The target is a bacterial SHOCT domain-containing protein.

Target sequence: MPSQWETFVDTLIAGGKQIAKDELKILISLSKEDANDFIRSQGEKLERYLDLLAAGQITKEEFELLVKDLKDLTEMRALELQVAAKASAQRLVAGVTKLIIEGLLKLV

Starting minibinder: SNPNESPEEKKARRKRIIRFLIRETRDAIRRVKALLKALGDSDPPLVKAAKAFKKRQYARLARLKKLLAQ

All structures and effects on binding described here were predicted by computer, not measured in a laboratory.

## R31K+F53R

With R31K+F53R, predicted affinity fell sharply, and the starting design was kept. On the binder's first helix, R31 had touched target M76 and formed a salt bridge with E80. On its second, F53 had rested against target D72, E75 and M76. The variant could not be placed reliably on the target. Replacing a ring beside methionine with a charged side chain may have been costly, but neither mutation was tested alone.

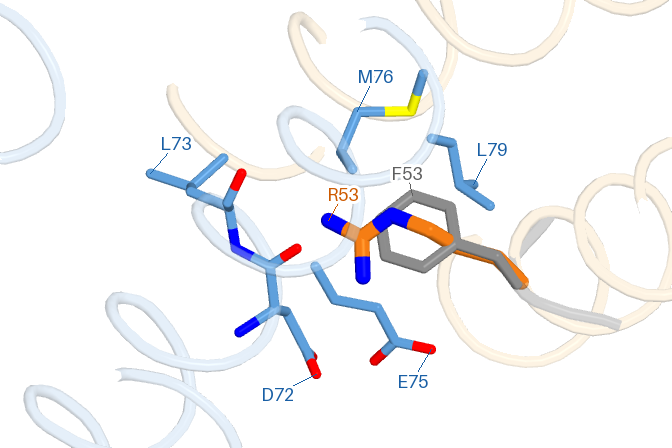
F53R laid onto the earlier pose near target D72, E75 and M76, with the old side chain gray, the new one orange and target residues blue. In every panel, a dashed line is a polar contact in that particular model; some don't hold up in repeat predictions, and the text doesn't count them.

## E24L+Q57N

E24L+Q57N was predicted to be very harmful and was discarded. Binder E24 had touched target L73 while lying near the like charge of D69, and binder Q57 had hydrogen-bonded to target D72. Leucine removes the charge and asparagine shortens the amide's reach, but without a dependable model of the complex, the cause remained unclear.

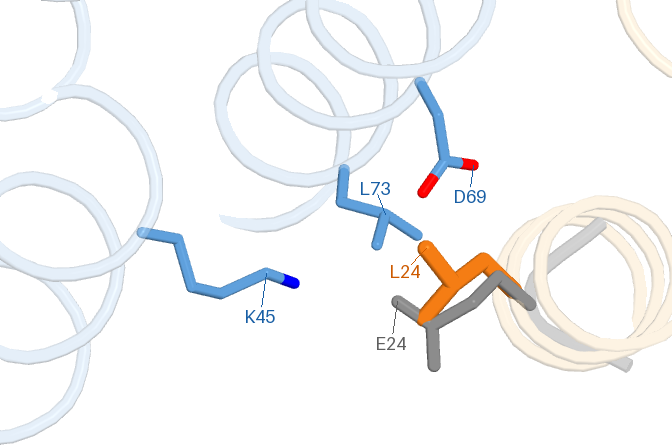
E24L laid onto the earlier pose near target K45, D69 and L73.

## E8A+F20W

E8A+F20W was expected to hurt, so the starting design stood. Binder position 8 made no lasting target contact as either residue, and W20 leaned on target L66 as F20 had. The hydrogen bond from binder Q57 to target D72 disappeared, but the contacts offered no firm explanation.

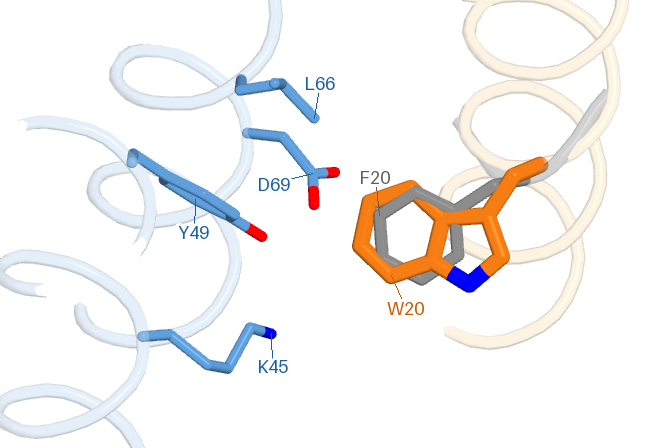
F20W with target K45, Y49, L66 and D69.

## E24R

Predicted affinity rose with E24R, which became the best design so far. Arginine turned the repulsion with target D69 into a salt bridge and kept the contact with L73. That charge reversal probably outweighed its proximity to the target's positive K45. Binder R13, R14 and R60 also settled against target E62, E61 and K68, respectively.

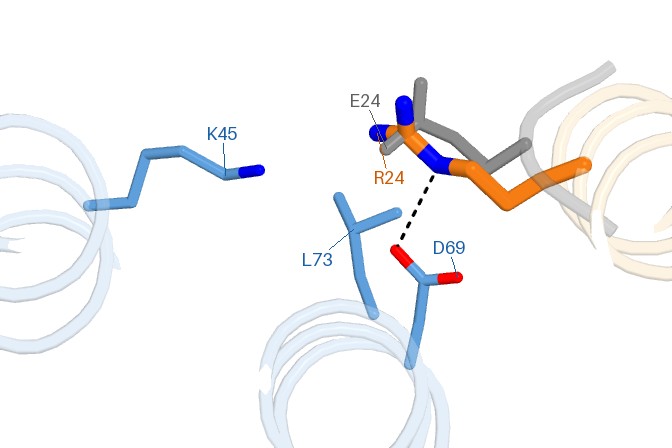
E24R with target K45, D69 and L73.

## I17V+L21K

I17V+L21K was expected to hurt badly and was dropped. On the first helix, I17 had lain against target E62 and L66, and L21 against L65 and D69. No trustworthy binding position emerged for the variant. Trimming one side chain and placing a charge near the target's leucines could each have disturbed this partly hydrophobic patch.

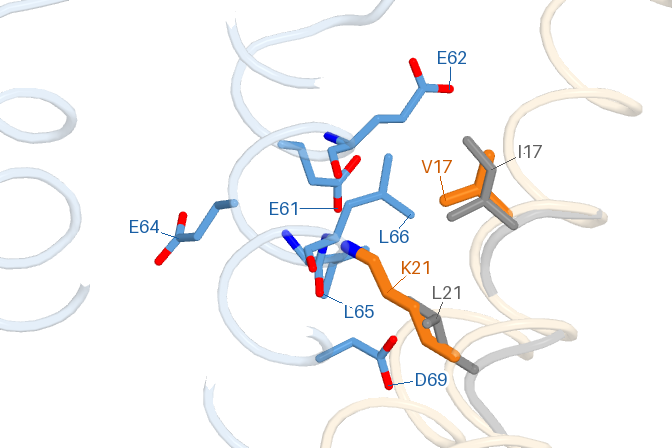
I17V+L21K laid onto the earlier pose near target E62, L65, L66 and D69.

## I17M+R56Y

Predicted affinity fell with I17M+R56Y, which was not kept. M17 preserved the contacts with target E62 and L66, but Y56, on the second helix, lost the salt bridge with target E75 and found no steady replacement. Binder R13, Q57 and R60 also lost contacts. The missing charge pair was a plausible cause, though methionine may have contributed.

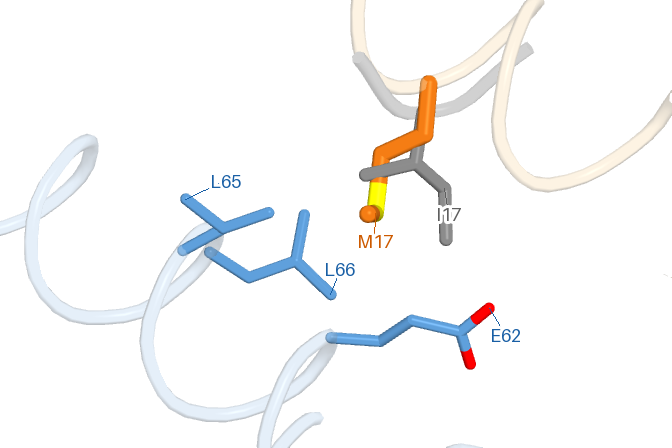
I17M with target E62, L65 and L66.

## L67V

L67V was predicted to be harmful, and leucine stayed. Near the end of the binder's second helix, L67 had only grazed target E61 and L65, and valine made no consistent contact. So light a touch hardly explained the result; valine's weaker preference for helices may have mattered.

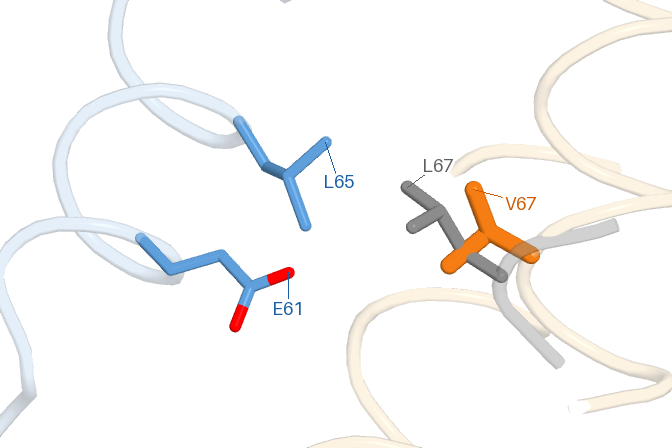
L67V with target E61 and L65.

## Q57A

Q57A was predicted to be harmless but no improvement, so it was not adopted. Alanine gave up both the hydrogen bond and the packing against target D72. That interaction evidently contributed little, perhaps because water can satisfy these polar groups about as well.

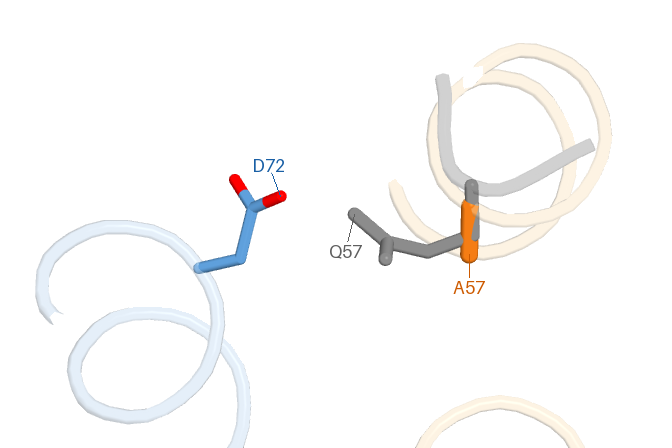
Q57A with target D72.

## R31A

Predicted affinity held roughly steady with R31A, and the best design so far was unchanged. Alanine lost the salt bridge with target E80 and merely brushed M76, while binder F53, Q57 and R60 shed some packing. It also removed a positive charge near target R77, which may have offset the losses.

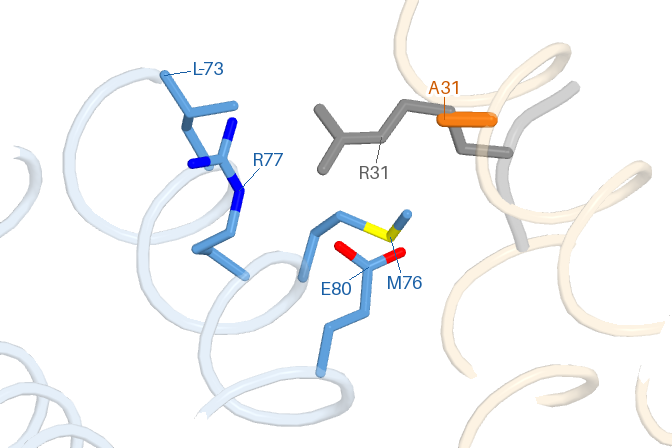
R31A with target L73, M76, R77 and E80.

## R60H

R60H was expected neither to help nor to hurt, and arginine was retained. From the second helix, R60 had hydrogen-bonded to the backbone of target L65, lain along K68 and formed a salt bridge with D72. Histidine only skimmed D72, so these interactions apparently added little net benefit.

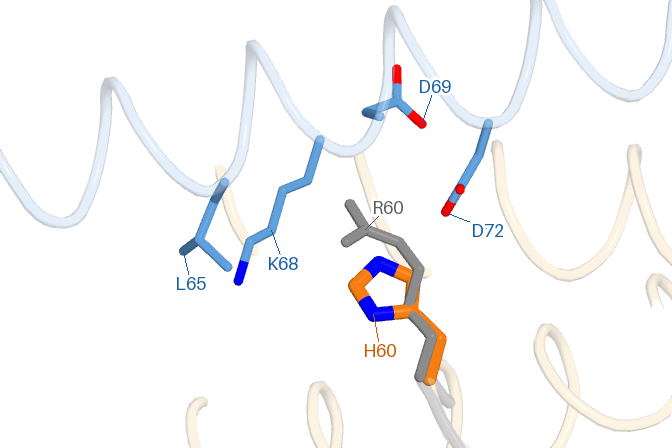
R60H with target L65, K68, D69 and D72.

## F20Y+Q57K

F20Y+Q57K brought a steep fall in predicted affinity and was set aside. Binder F20 had been making only faint contact with target D69, whereas Y20 rested on L66. K57 exchanged the hydrogen bond to target D72 for a salt bridge. These changes looked favorable, but binder R13, R14 and F53 lost packing against target E62, E61 and E75, suggesting a poorer overall fit that could not be assigned to either mutation.

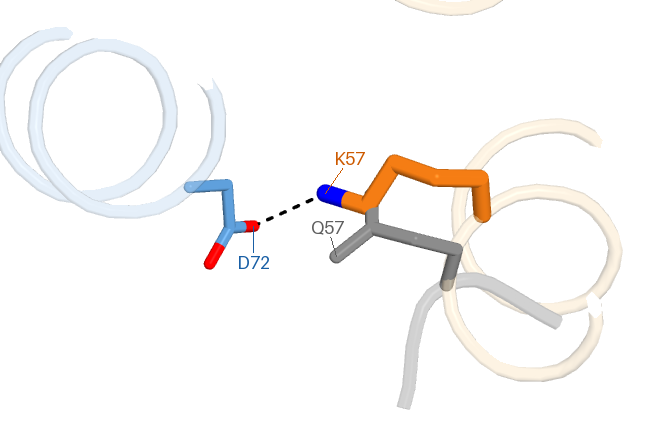
Q57K with target D72.

## R24K

R24K was expected to hurt, and R24 remained. Despite its positive charge, lysine lost the salt bridge with target D69 and the contact with L73, while staying near K45. Binder R14 and R60 also lost packing. Arginine's longer reach and broad guanidinium group seemed to matter as well as its charge.

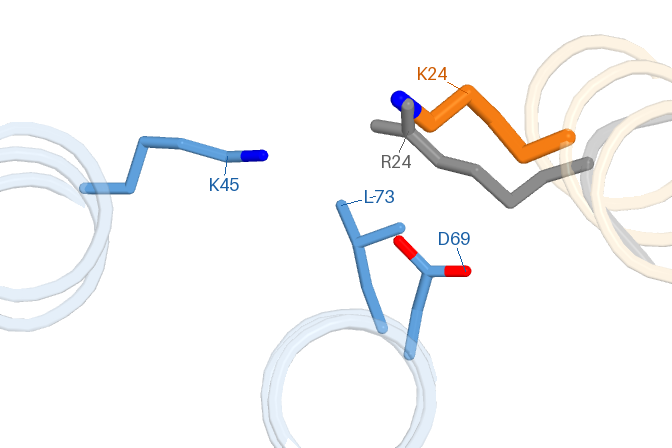
R24K with target K45, D69 and L73.

## L21G

L21G was predicted to be helpful and joined E24R in the best design so far. Leucine had pressed against target L65 and D69, whereas glycine scarcely reached D69. Binder R13 now touched target I58, I17 reached L65, and R60 formed a salt bridge with D69, while R24 no longer lay close to target K45. Glycine usually destabilizes helices, but removing the side chain may have let its neighbors fit more closely.

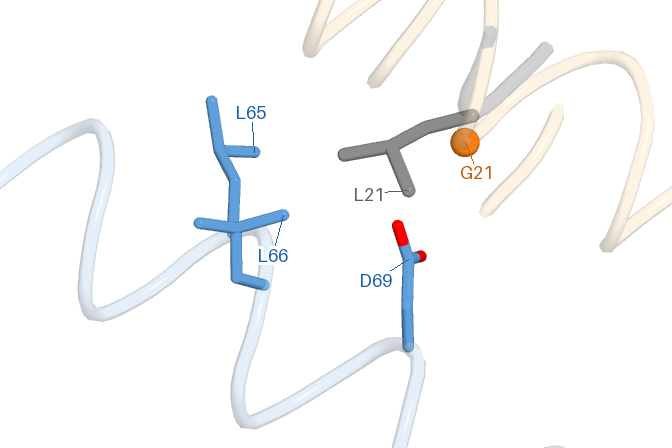
L21G with target L65, L66 and D69.

## F53Y

F53Y left predicted affinity about level and was not carried forward. Tyrosine preserved the ring's contacts with target D72, E75, M76 and L79. It added a hydrogen bond to the backbone of D72, while binder Q57 lost its own to that residue. The shared aromatic ring was probably what counted.

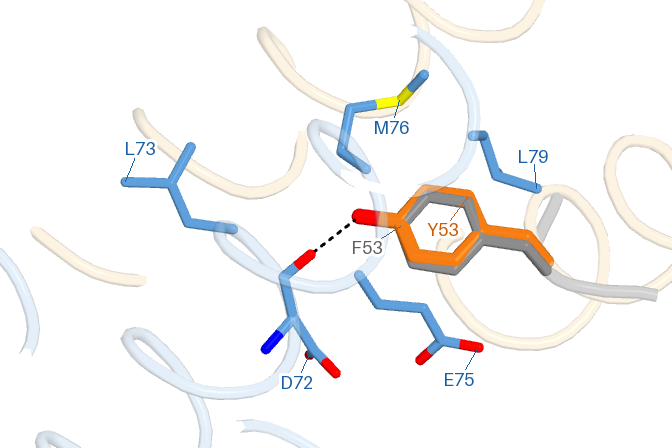
F53Y with target D72, E75, M76 and L79.

## L46V

L46V was predicted to be harmless, with no gain to carry forward. On the binder's second helix, leucine had packed against target L79, while the shorter valine touched L79 and K86 only lightly. This end of the interface seemed to tolerate looser packing.

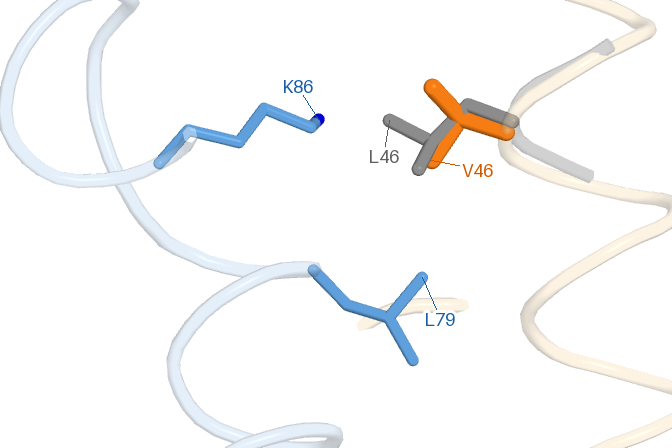
L46V with target L79 and K86.

## A28M

Predicted affinity barely moved with A28M, so alanine stayed. From the first helix, A28 had just reached target M76, whereas methionine spread across D72, L73 and M76. However, binder Q57 lost its hydrogen bond to target D72, R60 lost its salt bridge with D69, and R24 again lay near K45. These shifts may have cancelled the added packing.

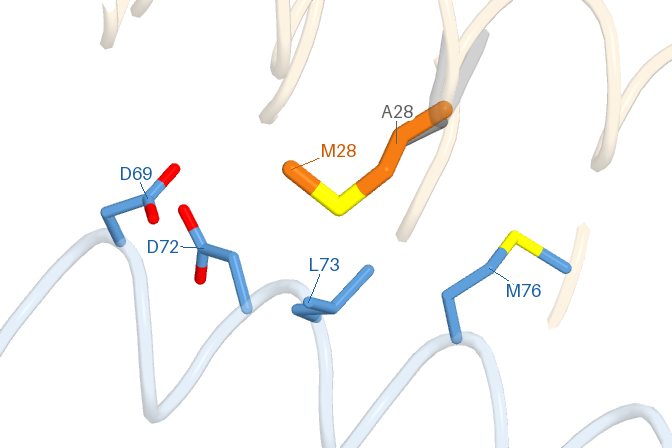
A28M with target D69, D72, L73 and M76.

## F20Y+A28Y

Predicted affinity rose with F20Y+A28Y, and both mutations were kept. Y20 exchanged a glancing contact with target D69 for packing on L66. Y28 covered target D72, L73 and M76, as methionine had, and also hydrogen-bonded to D69. Binder R24 lost its contact with target L73 and lay near K45, Q57 lost packing on D72, and R60 lost its salt bridge with D69. Combining a broad ring with a polar tip may have suited position 28, but neither tyrosine was tested alone.

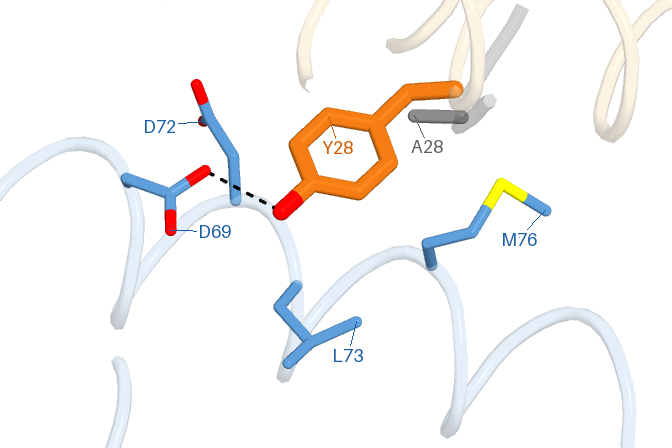
A28Y with target D69, D72, L73 and M76.

## What the predictions favored

The best design overall carried F20Y+L21G+E24R+A28Y. Its predicted affinity was far above that of the starting design, and its interface was modelled with confidence.

Final sequence: SNPNESPEEKKARRKRIIRYGIRRTRDYIRRVKALLKALGDSDPPLVKAAKAFKKRQYARLARLKKLLAQ

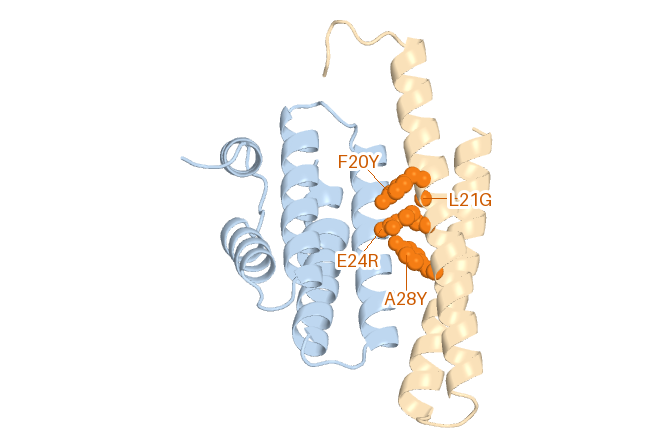
The final complex, with the target pale blue, the binder pale orange and side chains that differ from the start as orange spheres.

The predictions favored a binder that covered the target's hydrophobic patches and met the surrounding acidic residues with positive charge. The clearest preferences lay around target D69: arginine at binder position 24, rather than glutamate or lysine, and glycine rather than leucine at 21. Tyrosines at 20 and 28 were favored together, one on target L66 and the other spanning D69 to M76.

Binder I17 covered target L65 and L66, and an aromatic ring at 53, either phenylalanine or tyrosine, covered M76 and L79. Binder R13, R14 and R56 formed salt bridges with target E62, E61 and E75, though their individual worth was not isolated. Positions 31, 46, 57 and 60 each tolerated a smaller residue, while leucine was preferred to valine at 67.

The predictions argued against an acidic residue facing target D69. They also suggested caution with a positive charge at binder positions 21, 53 or 57, and with removing the charge at 56, although those changes were tried only alongside other mutations. An added hydrogen bond or salt bridge was no guarantee of higher predicted affinity when contacts elsewhere gave way.